Fitting a minibinder to an SRPBCC domain

A binder for this site on the SRPBCC domain-containing protein from Brevundimonas faced a mixed chemical problem. The strands presented aromatic, aliphatic and polar side chains, while the loops carried a tryptophan and many acidic residues. Covering such a surface means burying greasy groups without leaving polar ones short of partners.

The target sequence was: MDPYSIIDAPLDHRAALSGWTVTKEWADAPARFFYIGGRPPWECFQVSIDVPEAGTVAITARSVDTNDDAEFEQTWRGQIVDLDDLLTLAVSEIEKWKARAS

The starting design was a helical minibinder of 91 residues: MSLEELFEKALSKENLSELMREAVERLKEEYKKGENRYYKREEEAKFYIEVIKDAGNERLERKMLRALKRGDYYLIFDIIFVEVRKIAESN

Predicted complex (target, then binder):
Amino acid sequence: MDPYSIIDAPLDHRAALSGWTVTKEWADAPARFFYIGGRPPWECFQVSIDVPEAGTVAITARSVDTNDDAEFEQTWRGQIVDLDDLLTLAVSEIEKWKARAS
Amino acid sequence: MSLEELFEKALSKENLSELMREAVERLKEEYKKGENRYYKREEEAKFYIEVIKDAGNERLERKMLRALKRGDYYLIFDIIFVEVRKIAESN
């Protein structure tokens, strides 16, 4: 059984609303990550989700490519039932990172 | 677009450098093998840094070198994968 399956319904729902393409496998191992950006204006950020454990989940947002030397990384932890809220926090933080130069 | 389609589209680009072509082929192989060894290997990370250096992207090269110094091989992989995606989605 895929250890991420318990989060897929809420994750896929939010991804459809937000236009994210979630990668669910890499090198035959389960994964859940997606990228925000990577088109003009070229900045790109990754959101990754750790394997859920004991009803909890951790989400990490990090910069992959920025227009300067800045590097950003932040992790949010919480209950699976709050996954959508955690994703909203990550997206909101990425928006702050994108707006830093204006 | 599936990962296989993404890799094939990147490989179809006319001006793809030889090092970038090799990088795409290595990513395809890691996708197929079921074990992601280059997240754990300094030598693979150094190859991907050389690919970015060959492409002339000094900012990303610097970012990858800092990641290498702290052992963050996942970031180095993410950078090269995103570059491959940019290539596949260009034009």

Binder helix 5 lay against target Y35, C44, Q46 and V64, helix 4 offered positive charges to target D65, D69 and E71, and several binder residues gathered around target W26. All structures and binding changes here came from a computer model's assessment of each variant's interface, and none was measured.

The first candidate carried N36L, Y39K and D78Q. In a binder loop, N36 had rested on target W26 and Y39 had grazed it, while D78 on helix 5 hydrogen-bonded to target Y35 and Q46. The mutations were predicted to boost binding greatly, making this the current lead. L36 packed against target W26, backbone hydrogen bonds joined L36 to target A27 and K39 to target D28, and Q78 kept the aspartate's hydrogen-bond partners. A neutral amide may have been cheaper to bury, though the credit could not be divided.

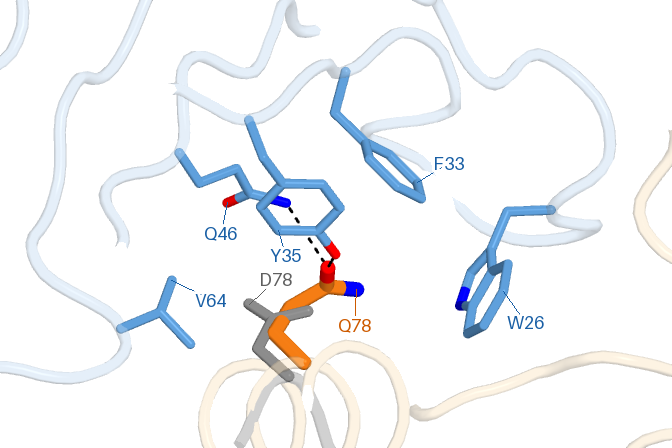
D78Q is shown with the old side chain gray, the new one orange and target W26, F33, Y35, Q46 and V64 blue. Dashes in these pictures mark polar contacts in a single prediction; the description keeps to bonds found in a majority of the models.

Next came K63Y, D72Y and Q78F. K63 had bonded to the backbone of target A70, D72 had paired with target R62, and Q78 had bonded to target Y35 and Q46. This candidate was expected to be a much weaker binder than the current lead. It found no reliable placement, perhaps because bulky rings displaced polar links.

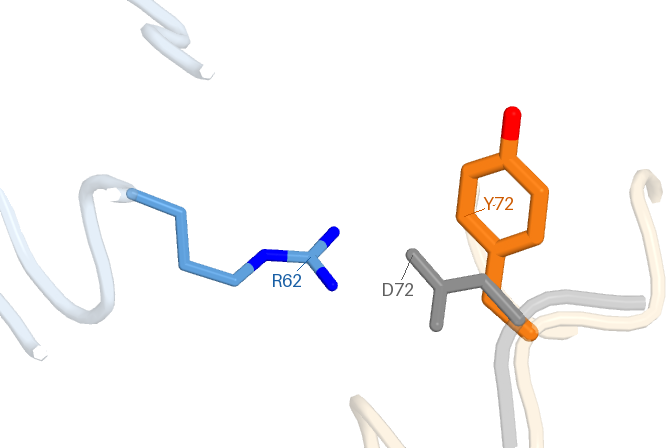
D72Y is overlaid on the earlier pose beside target R62.

K39I, R66Y and F81L changed the loop lysine bonded to target D28, an arginine paired with target E71, and a ring nestled among target W26, F33 and Y35. The set was computed to be highly unfavorable, and its docking was uncertain. Losing both a salt bridge and aromatic packing was a plausible cause.

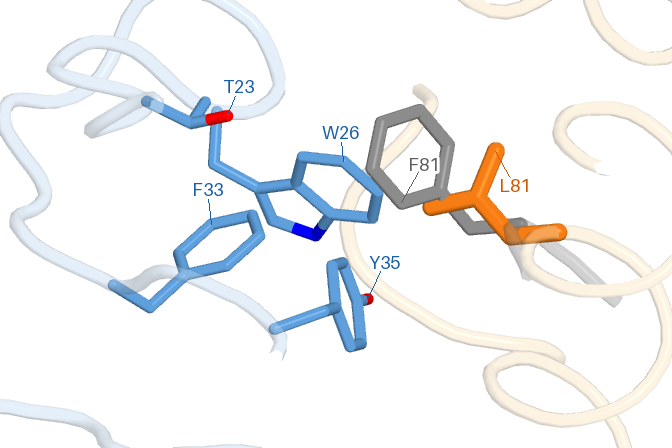
F81L appears with target T23, W26, F33 and Y35.

G34L, R66Q and F81V revisited that arginine and ring, along with a loop glycine that brushed target A27. Predicted binding was sharply diminished, with no dependable pose. Glutamine lacked the charge for target E71, and valine was probably too short to replace the ring.

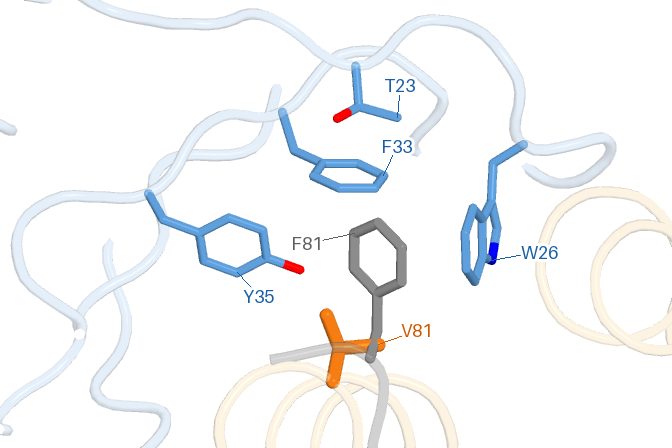
F81V is laid onto the earlier pose near target W26, F33 and Y35.

Another candidate combined K63G, R70K and L75D. K63 had reached the backbone of target A70, R70 had paired with target E71, and L75 had skimmed target V64. The changes were predicted to impair binding severely. No clear complex emerged; glycine may have loosened helix 4, and aspartate may have been costly to bury.

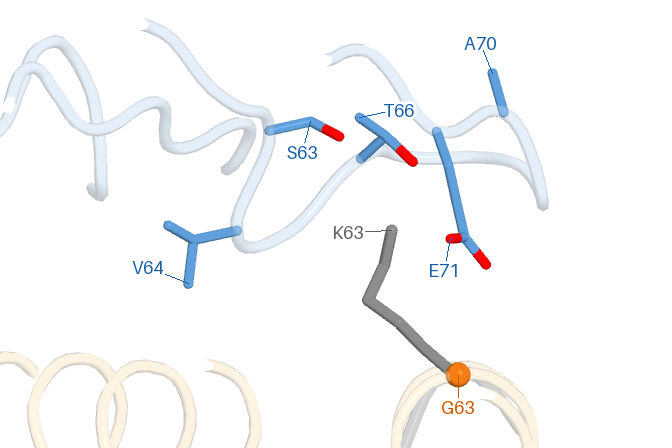
K63G is superimposed on the earlier pose by target T66, A70 and E71.

Y31L, R59T and D72E altered a helix 2 tyrosine lying against target E25 and the salt-bridge partners of target D65 and R62. A far weaker binder was expected. Its position was unresolved, but threonine seemed unlikely to match arginine's reach along the acidic loop.

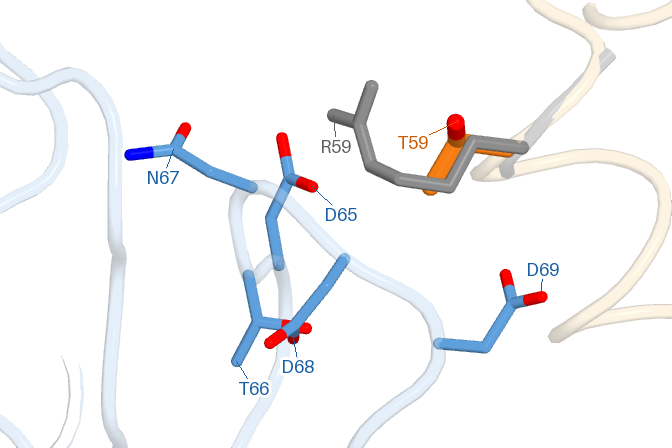
R59T is mapped onto the earlier pose alongside target D65 through D69.

L36W, Y74I and Q78V replaced the leucine on target W26, a helix 5 tyrosine touching target P30 and Q46, and the glutamine bonded to target Y35 and Q46. They were computed to be strongly unfavorable. The binder shifted, putting I74 on target W26 and F33 and V78 on target P40 and V64, while W36 hardly met target W26. Removing the hydrogen bonds to target Q46 probably let the helix slip.

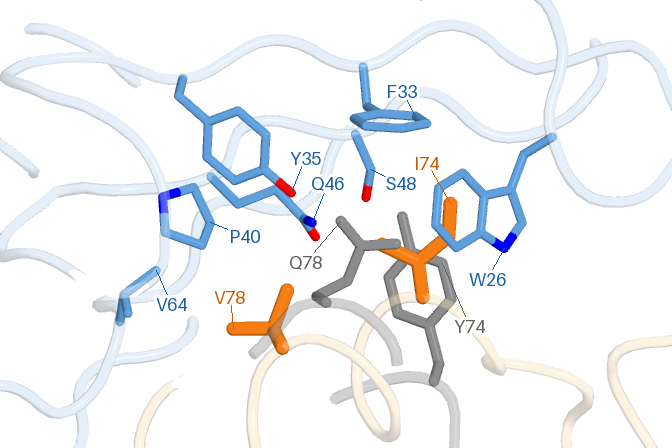
Y74I and Q78V are drawn with target W26, F33, P40, Q46 and V64.

K39R, L60H and K86R followed. K39 had bonded to target D28, while L60 lay against target D65 and K86 paired with it. The trio was predicted to diminish binding greatly. Both lysine swaps preserved charge, and without a trustworthy pose the cause remained unclear.

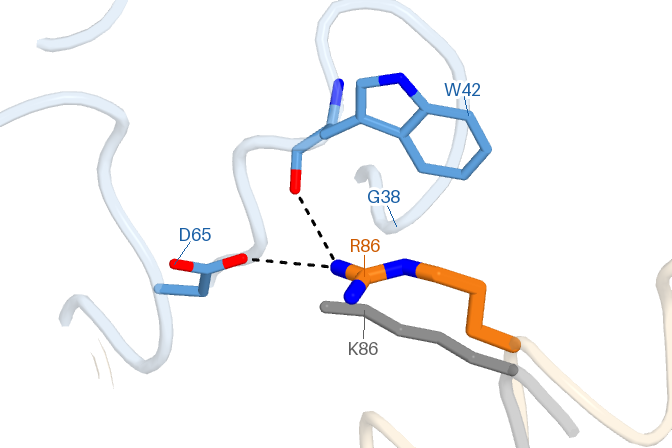
K86R is shown near target G38, W42 and D65.

With R37D, R62K and Y74N, the binder changed its loop contact with target A27 and D28, a salt bridge to target D69, and the tyrosine bonded to target Q46. Binding was predicted to be badly impaired. None of the new residues held a steady contact, and binder L36 left target W26. Aspartate may have been repelled by target D28, and asparagine may have fallen short of target Q46.

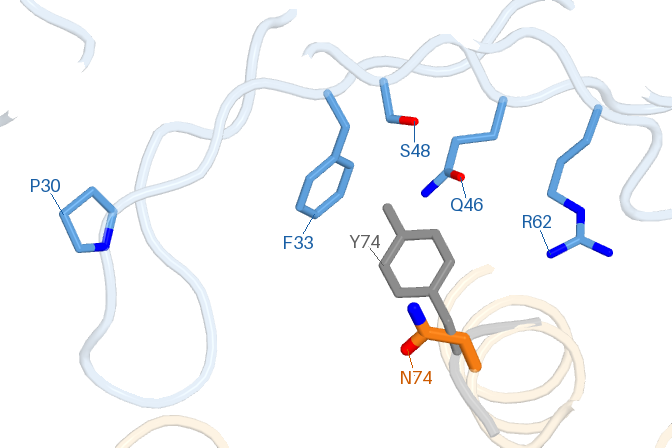
Y74N appears with target P30, F33, Q46 and R62.

K28L, R37S and Y74E changed the same loop arginine and tyrosine, plus a helix 2 lysine with no regular partner. The computed effect was very unfavorable, and no settled arrangement appeared. Glutamate was probably a poor substitute for a ring against target P30.

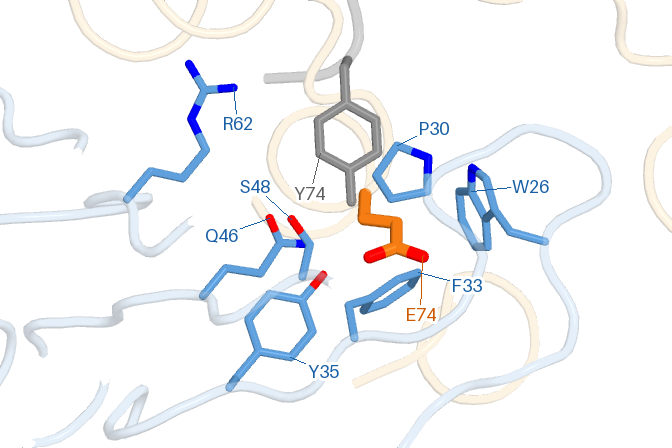
Y74E is overlaid on the earlier pose among target P30, F33, Q46 and R62.

L36N restored the original residue beside target W26, while Q78A and R85M changed helix 5 neighbors of target Y35. This candidate was expected to bind far more weakly and could not be placed with confidence. Since the starting design had docked with N36, suspicion fell more on helix 5, where alanine could not reproduce the hydrogen bonds of Q78.

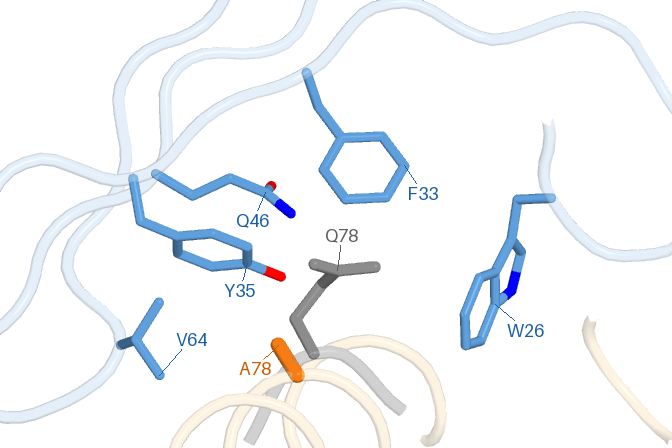
Q78A is drawn beside target Y35, Q46 and V64.

K39H, R59A and L75K acted on residues facing target D28, D65 and V64, respectively. Together they were predicted to impair binding heavily. The pose was uncertain, but deleting a salt bridge and putting a charge beside a valine were both likely costs.

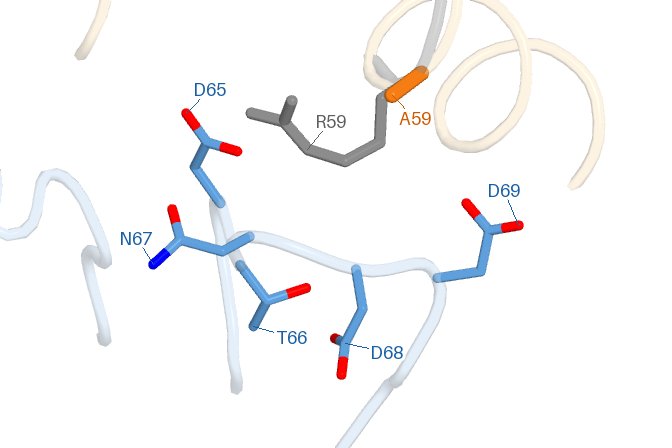
R59A is laid onto the earlier pose next to target D65 through D69.

Y38K, R62K and Y74Q replaced a loop tyrosine spread over target W26 and D28 through P30, an arginine paired with target D69, and the tyrosine at target Q46. A much weaker binder was expected. Neither new lysine kept a steady partner, Q74 only grazed target W26, and binder R59 picked up target D69. The lost ring at position 74 may again have mattered.

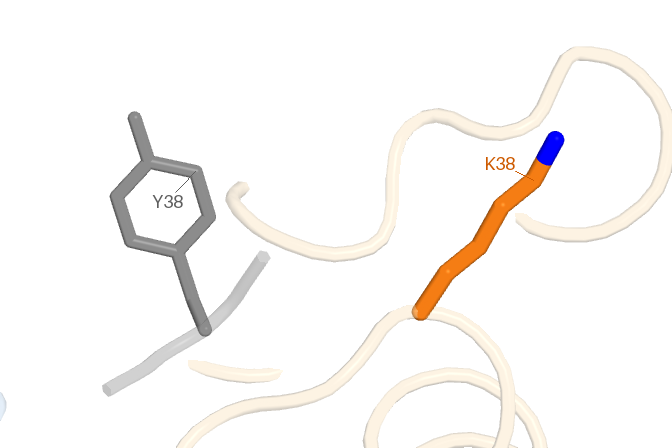
Y38K is shown with the old binder laid onto the new pose and no target residue close enough to draw.

R37Y, D72G and Y74H changed residues touching target D28, R62 and Q46, respectively. The combination was computed to be deeply unfavorable, leaving no credible pose. Histidine may have lacked tyrosine's reach, and glycine could not form a salt bridge.

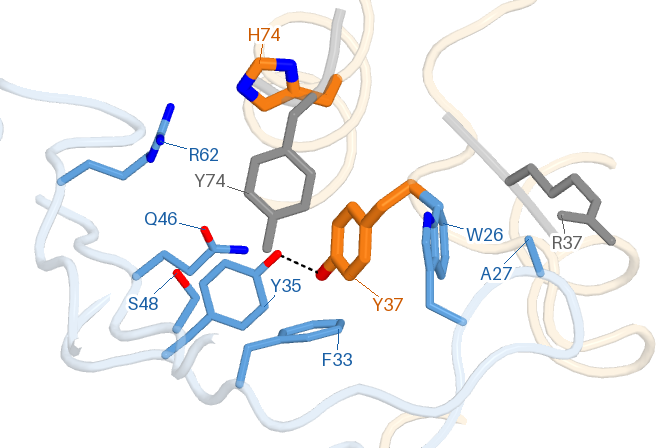
Y74H and R37Y appear with target W26, A27, Q46 and R62.

L3N, Y74W and I79L altered a helix 1 leucine lying across target T23, E25 and W26, the tyrosine at target Q46, and a light contact with target V64. Predicted binding diminished steeply, and the placement was unreliable. Asparagine offered less greasy surface, while tryptophan added bulk without a hydroxyl; either could have hurt.

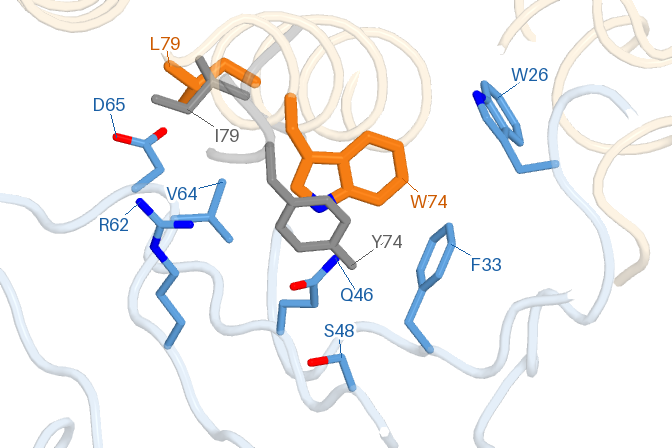
Y74W and I79L are drawn with target W26, F33, Q46 and V64.

Y38V, R41D and K86S replaced the loop tyrosine spread over target W26 and D28 through P30, an arginine without a steady partner, and a lysine paired with target D65. They were predicted to improve binding, and the candidate became the current lead. S86 hydrogen-bonded to target R39, V38 only brushed target W26, and D41 had no lasting contact. Elsewhere, binder Y31 gained a hydrogen bond to target E25, and binder R59 a salt bridge to target D69. These gains may have outweighed the lost contacts, though no mutation was tested alone.

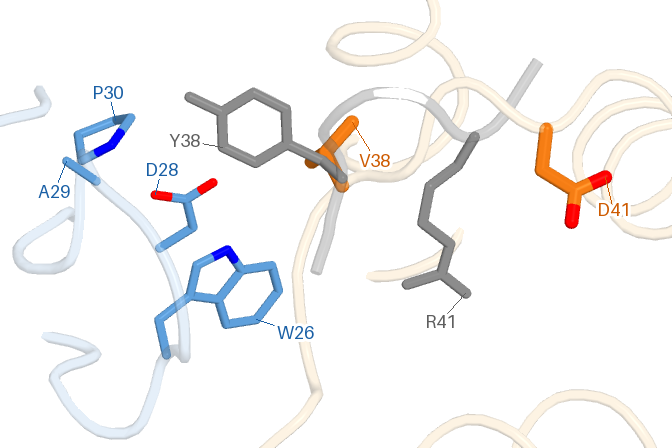
Y38V and R41D are shown with target W26, D28, A29 and P30.

On that background came L3N, R70H and F81Y. L3 had touched target T23 and E25, R70 had paired with target E71, and F81 had sat among the target's aromatic rings. The set was computed to be strongly unfavorable. Y81 kept the same neighbors and N3 bonded to the backbone of target E25, but H70 had no steady partner and binder K63 lost target D65. Poorer charge pairing and lost leucine packing were plausible causes.

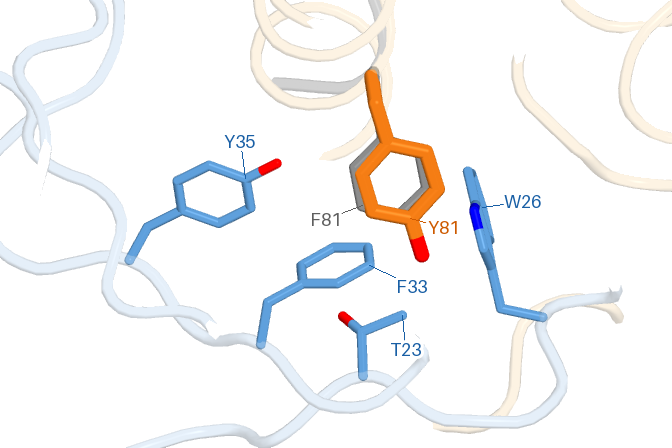
F81Y appears among target T23, W26, F33 and Y35.

The best design, expected to be a far stronger binder than the start, carried N36L, Y38V, Y39K, R41D, D78Q and K86S: MSLEELFEKALSKENLSELMREAVERLKEEYKKGELRVKKDEEEAKFYIEVIKDAGNERLERKMLRALKRGDYYLIFQIIFVEVRSIAESN

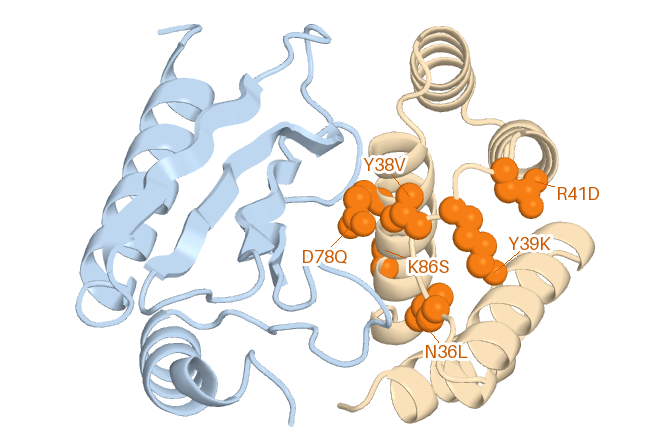
The final complex shows the target in pale blue, the binder in pale orange and side chains that differ from the start as orange spheres.

The predictions favored a binder whose helix 5 combined packing with neutral hydrogen bonds. Aromatic F77 and F81 met target W26, with F81 also against target F33 and Y35, and aliphatic L75 and V82 covered target V64 and C44. Y74 and Q78 bonded to target Q46, and small, polar S86 to target R39. Around this core, the favored design placed leucines at positions 3 and 36 against target E25 and W26, and long, positive R59, K63, R66 and R70 opposite target D65, D69 and E71.

The predictions disfavored combinations that replaced binder L3, R37, Y74 or F81, made position 78 nonpolar, put a charge at 75, or stripped positive charge from helix 4. Because mutations always came in groups, these preferences remained inferences. The best design also gave up the extensive contacts of binder Y38, so a residue that touched much of the target was not necessarily indispensable.